Substitutions in a minibinder against a Euplotes crassus PH domain-containing protein

The target, a PH domain-containing protein from Euplotes crassus: MEQTGHTVDLAEIDPSELSAEEIEKEGWLYKESRFWKVWRKRWCVLTKKNITFGGKTMPTSHSWLFTFDSESWQTDGKPPTEKICMGLCRTVKSIEDEVNKENAFKIDIDGTPFRFQAESYADKEQWIGGLGRAMIKKTVMLDNQMDNLPDFL

The starting binder: MSVEELRRQLTEVIARMNAAIEQPGIVDNEEDGQLFLRLRALALRNPEISEAERATIEDVYRRAQ

This is the structural model for those sequences.
Amino acid sequence: MEQTGHTVDLAEIDPSELSAEEIEKEGWLYKESRFWKVWRKRWCVLTKKNITFGGKTMPTSHSWLFTFDSESWQTDGKPPTEKICMGLCRTVKSIEDEVNKENAFKIDIDGTPFRFQAESYADKEQWIGGLGRAMIKKTVMLDNQMDNLPDFL
Amino acid sequence: MSVEELRRQLTEVIARMNAAIEQPGIVDNEEDGQLFLRLRALALRNPEISEAERATIEDVYRRAQ
């Protein structure tokens, strides 16, 4: 099932309540800003699927990508600079020639592009792999069977 | 520009920018970004703009950059 036209209520998402077990990957990326297209360094945090944000009773079925000013994000009291629902992600791909930057990649979140640059090729591949897995909708698996559902659905 | 007109324009442009930030699929408007920068520069130099108003402006700037 494809999610279109939905509004995500970001006010209810508090990344400071994440446990270490709920984090898939974190690290520095350069990120292109939304309005002025300036590349700035952001501490990025990708969550696992099916997390509860510190044990809340309604777990989310989607991974989230947060960006922060600082790697001290859990203790500095500042909200994230981006809250990105990976359930809305349509693509993850390399864009090195598009932006003329090594190790650059982008994600497309329901028509909104976000562009990043990793510090190394290995780190880029790890981020792309993690973000790509975050796109995949969890399917209902029967013993010895598999339903092939459309991406995002 | 009067402080009241500055506040009005800031309120309106911030609302549009926040809508784009909060709603996936809404295209970021570069003209609003440039307007915000001009209004921010005026607000930071205007003594009638309160610390609370400045904090709101700077939070938008922090999130948008």

All structures and effects on binding described here were predicted by computation, not measured in a laboratory.

1. The first variant was G33W+R62L. The binder's Gly33 made a backbone hydrogen bond to target Trp36, and its Arg62 formed a salt bridge with target Asp69. With these substitutions, the target was predicted to be held far more weakly than by the starting design. No reliable pose emerged; lost charge pairing or crowding by the new tryptophan could have been responsible.

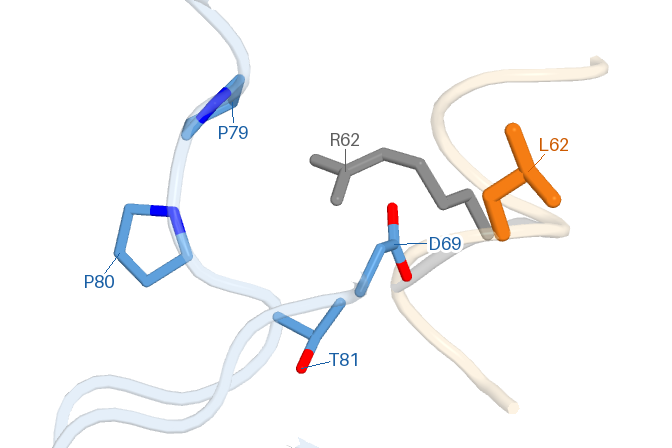
R62L overlaid on the earlier pose near target Asp69, Pro79 and Thr81, with old side chains gray, new ones orange and target residues blue. Here and below, any dashes link polar atoms that lie close in one sampled model; a bond that most other predictions lack is treated as absent in the text.

2. In F36N+R63Q, the binder's Phe36 had packed against target Trp36, while its Arg63 had grazed target Pro80 and Thr81. Introducing the pair sharply lowered the predicted affinity. The binder could not be placed confidently, perhaps because asparagine was a small, polar partner for an indole ring.

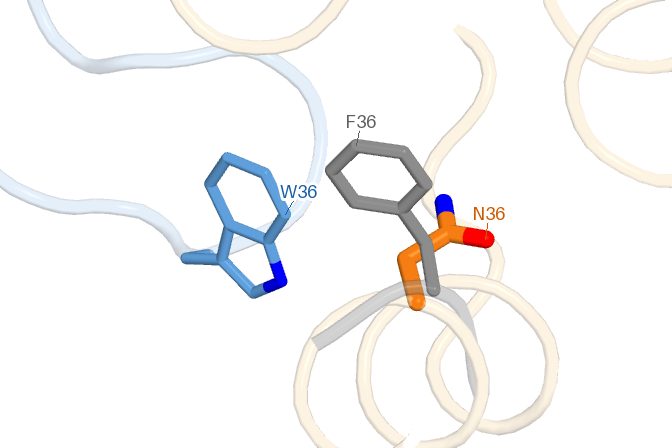
F36N overlaid on the earlier pose beside target Trp36.

3. V27K+Q34D altered the binder's Val27, which had no steady contact, and Gln34, which brushed target Trp36. The modelled complex was tighter than with the starting design, and this variant became the running best. Neither new residue engaged the target further, and binder Gly25 lost its hydrogen bond to target Thr112, so the contacts left the gain unexplained.

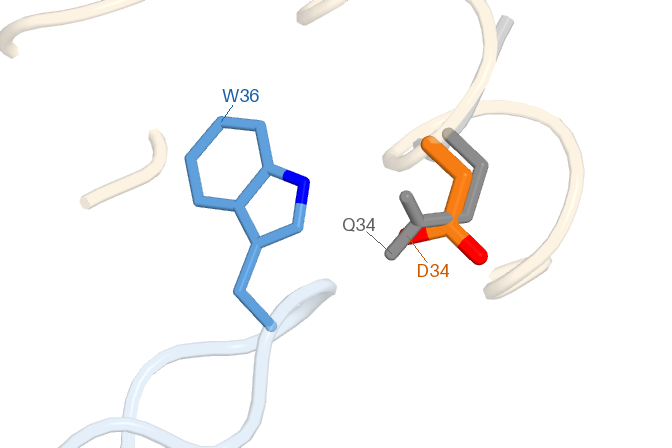
Q34D beside target Trp36.

4. M17I+Y61V replaced the binder's Met17, which lay against target Phe35 and Trp36, and Tyr61, which also met that tryptophan. The complex was expected to form far less readily than with the running best. Its geometry was uncertain; the shorter, branched side chains may have failed to reach the rings.

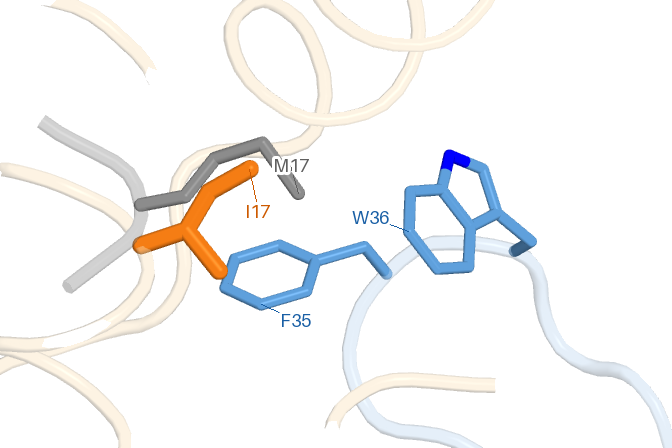
M17I near target Phe35 and Trp36.

5. A19R+E22D changed the binder's first helix, where Ala19 had no steady contact and Glu22 skimmed target Leu10. The predicted outcome was an improvement, and both substitutions were carried forward. Arg19 stayed free, but Asp22 formed a salt bridge with target Lys83, and binder Pro24 settled against target Trp64 and Cys85. These gains plausibly outweighed contacts lost elsewhere, including a hydrogen bond to target Arg34.

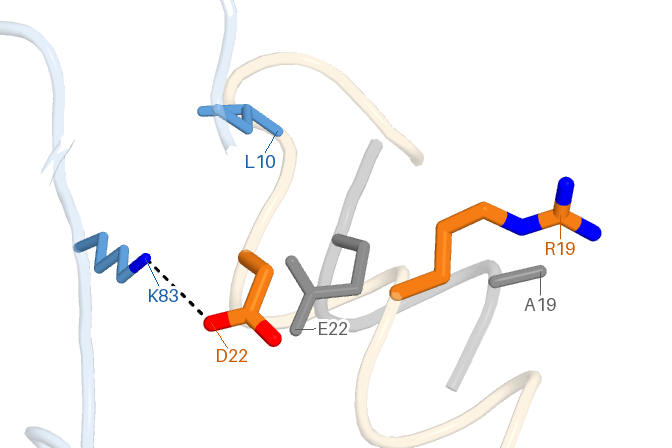
E22D and A19R, with target Leu10 and Lys83.

6. Before G25Y+R63V, the binder's Gly25 lay lightly against target Leu88 and Asp110, and its Arg63 packed on target Pro79 and Thr81 and hydrogen-bonded to the Pro80 backbone. The variant was predicted to hold the target much more weakly. Tyr25 reached target His6, Val63 retained only Thr81, and binder Pro24 left target Trp64 and Cys85. A displaced loop and the lost hydrogen bond were possible causes.

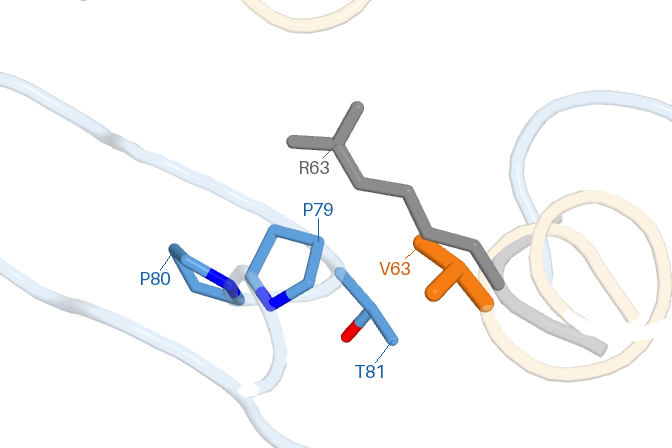
R63V near target Pro79, Pro80 and Thr81.

7. D22V+Q65E replaced the binder's Asp22, the partner of target Lys83, and its terminal Gln65, which touched target Trp36 and made a backbone hydrogen bond to Arg42. Introducing both greatly reduced the computed affinity. No dependable pose was found, though valine could not have kept the salt bridge.

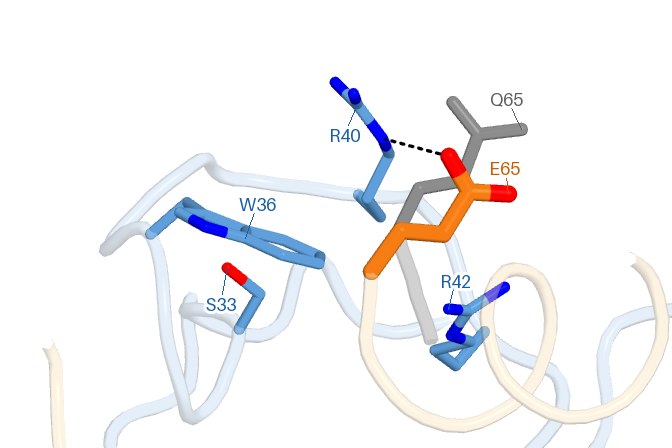
Q65E near target Trp36, Arg40 and Arg42.

8. M17F+F36N+R63K+A64M changed the binder's Met17, Phe36 and Ala64, all on the target's Phe35–Trp36 patch, and Arg63, beside target Pro79 to Thr81. The predicted complex was far weaker than that of the running best. It had no settled pose, possibly because so much packing around the rings changed at once.

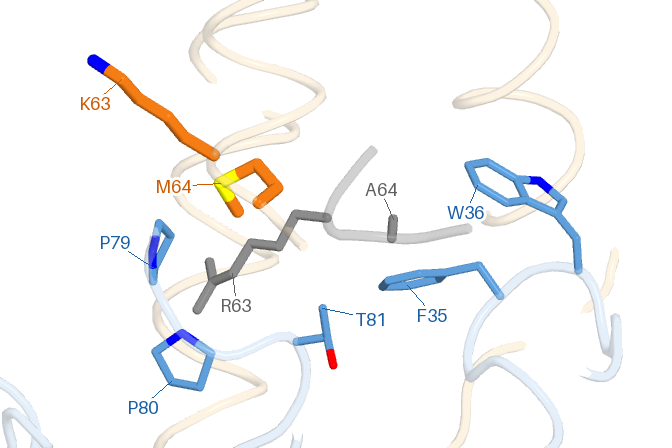
A64M and R63K overlaid on the earlier pose, with target Phe35, Trp36 and Pro79 to Thr81.

9. In Q23V+D28E+L37Y+R62Y, binder Gln23 had lacked steady contacts, Asp28 had paired with target Arg34, Leu37 had touched target Trp36, and Arg62 had sat near the like-charged target Lys78. The complex was expected to form much less readily. Glu28 and Tyr37 kept the same partners, Tyr62 bonded to the target Pro79 backbone, and Val23 stayed free. The cost may have arisen elsewhere, as the salt bridge to target Lys83 and some packing on target Trp36 and Trp64 disappeared.

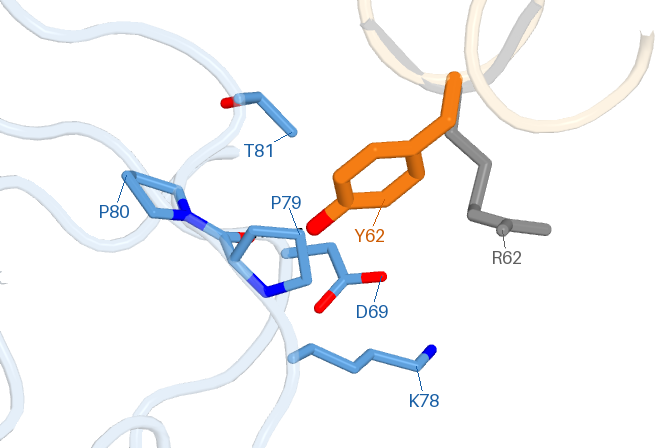
R62Y, with the old binder overlaid on the new pose, near target Lys78, Pro79 and Thr81.

10. P24L+E30D altered two binder loop residues: Pro24, resting on target Leu10, Trp64 and Cys85, and Glu30, without a steady partner. The computed outcome was a steep decline. No convincing pose remained; leucine may have fitted poorly or changed the loop's shape.

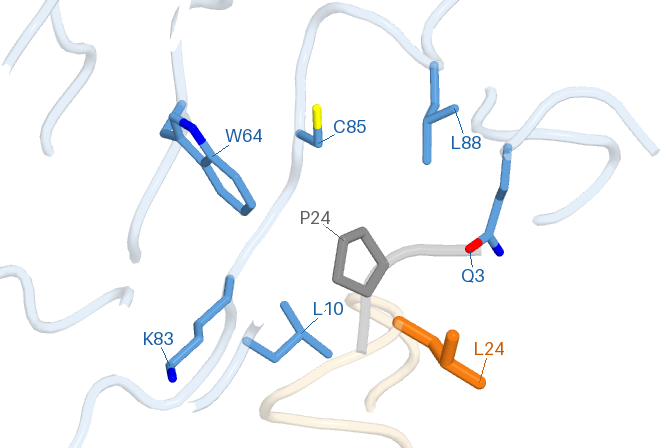
P24L overlaid on the earlier pose near target Leu10, Trp64 and Cys85.

11. D22L+A64I replaced the binder's Asp22, paired with target Lys83, and Ala64, tucked against target Phe35 and Trp36. The target was predicted to be held far more loosely. The pose was unresolved, and either the missing charge or the added bulk could have contributed.

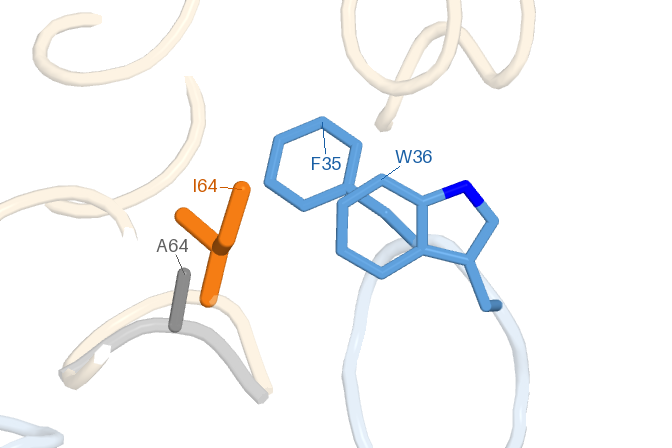
A64I beside target Phe35 and Trp36.

12. E30D+A64S revisited the binder's unengaged Glu30 and its ring-facing Ala64. Introducing these substitutions markedly lowered the modelled affinity. Asp30 grazed target Phe35 and Lys37, and Ser64 kept both ring contacts, although its hydroxyl may have suited them poorly. Elsewhere, the target Lys83 salt bridge and Trp64 contact were lost.

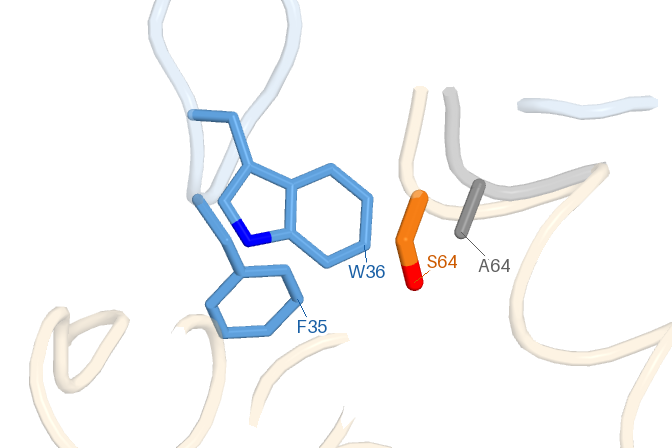
A64S beside target Phe35 and Trp36.

13. P24G+K27V replaced the binder's Pro24, on target Leu10, Trp64 and Cys85, and Lys27, which skimmed target Thr112. The modelled complex was much less tight than that of the running best. Gly24 only brushed target Lys83, Val27 only brushed target Arg34, and binder Asp28 lost its salt bridge to that arginine. The loop seemed to have surrendered its anchors with little in return.

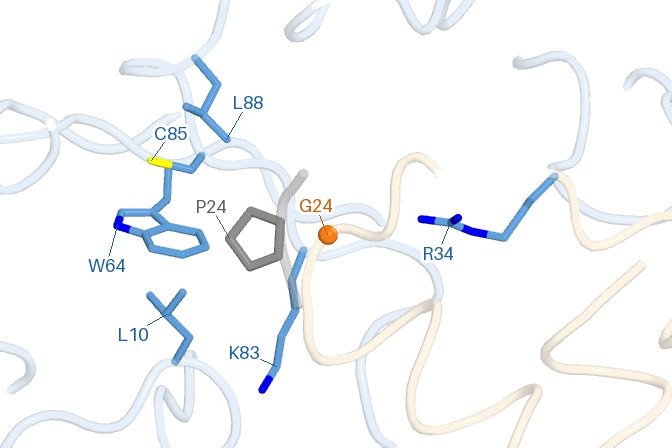
P24G near target Trp64, Lys83 and Cys85.

14. In A20V+N29D+G33L+Y61L, binder Ala20 and Gly33 had made backbone hydrogen bonds to target Arg34 and Trp36, respectively; Tyr61 had packed on that tryptophan, and Asn29 had been free. Complex formation was predicted to be far less favorable. No trustworthy pose resulted, and enlarging the two small residues may have obstructed close backbone approach.

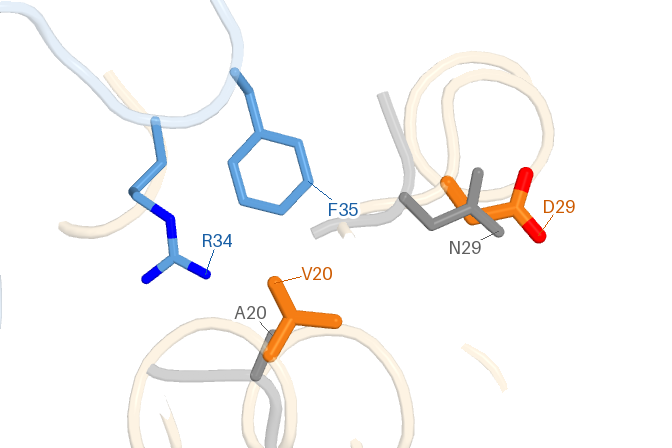
A20V and N29D near target Arg34 and Phe35.

15. D22E+E30D lengthened the binder's Asp22, paired with target Lys83, and shortened its unengaged Glu30. The predicted outcome was a large decline. Glu22 kept the salt bridge but approached target Glu12, suggesting repulsion, and binder Pro24 left target Trp64. Asp30 merely grazed target Phe35, but it featured in three unfavorable variants and could not be excluded as a cause.

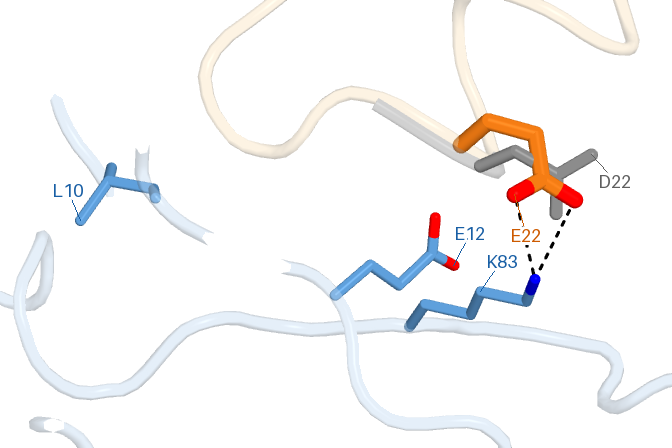
D22E near target Leu10, Glu12 and Lys83.

16. N18Q+I21M+P24G+D28N changed the binder's free Asn18; Ile21, on target Arg34 and Phe35; Pro24, on target Leu10, Trp64 and Cys85; and Asp28, paired with target Arg34. The target was predicted to be held more tightly, and this variant became the running best. Met21 and Gly24 made backbone-to-backbone hydrogen bonds with target Lys83, and Gly24 also with Cys85. Asn28 hydrogen-bonded to target Arg34, both it and Met21 packed on Phe35, and Gln18 stayed free. Pairing with the target's strand probably helped, but the contrast with variant 13 suggested that any benefit of glycine depended on its neighbors.

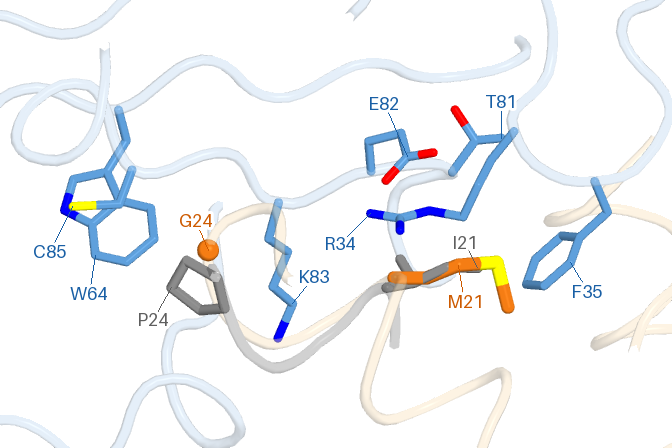
P24G and I21M near target Phe35, Lys83 and Cys85.

17. M17F+A64I enlarged the binder's Met17, on target Phe35, and Ala64, on both Phe35 and Trp36. Introducing them lowered the predicted affinity substantially. Both new residues touched Phe35, but position 64 lost Trp36, as did the Gly33 hydrogen bond, and binder Met21 left Phe35. The extra bulk probably disturbed the fit around the rings.

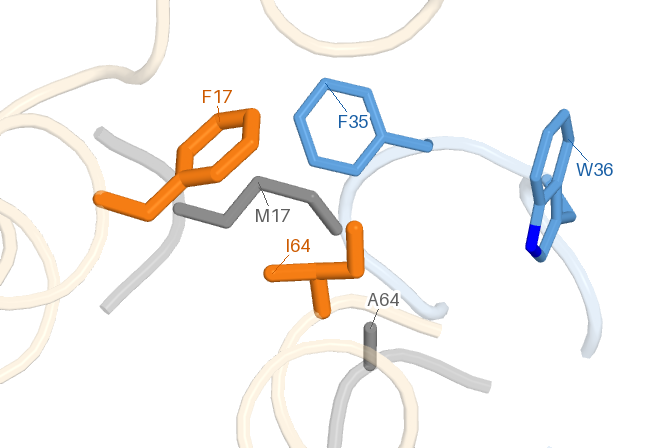
A64I and M17F beside target Phe35 and Trp36.

Variant 16 was the best overall, combining its own substitutions with V27K+Q34D and A19R+E22D. It had a confidently modelled interface and was predicted to bind far better than the starting design.

The final binder: MSVEELRRQLTEVIARMQRAMDQGGIKNNEEDGDLFLRLRALALRNPEISEAERATIEDVYRRAQ

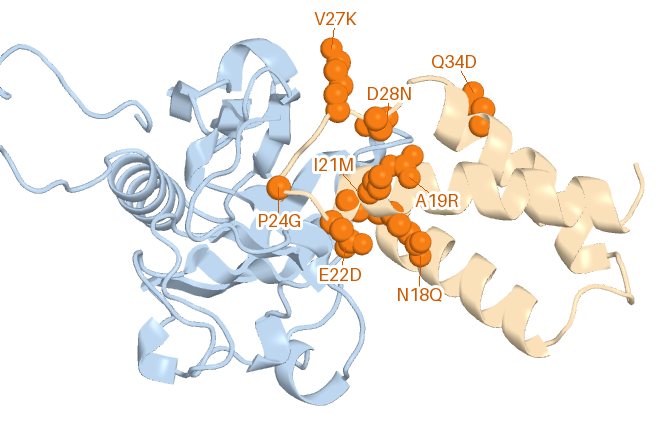
The final complex, with the target pale blue, the binder pale orange and side chains that differ from the start as orange spheres.

The predictions favored a binder that enclosed the target's Arg34–Phe35–Trp36 loop. Binder Met17 and Met21 supplied flexible hydrophobic packing on Phe35, while the aromatic Phe36 and Tyr61 and the aliphatic Leu37 covered Trp36. Small residues at binder positions 20, 33 and 64 appeared to permit close approach, and polar Asn28 engaged target Arg34.

On the flanks, the favored design kept short, acidic Asp22 against target Lys83 and used Gly24, in the company of Met21 and Asn28, to pair with the backbone of target Lys83 and Cys85. Binder Gly25 bonded to target Thr112, Arg62 and Arg63 reached target Asp69 and the Pro79–Pro80 backbone, and Gln65 met target Trp36 and Arg42.

Because substitutions were never tested singly, the cautions remained inferences. The predictions disfavored variants with added bulk at binder positions 20, 25, 33 or 64, loss of the aromatic ring at 36 or 61, replacement of Met17, Arg62 or Arg63, a longer or hydrophobic residue at 22, or aspartate at 30.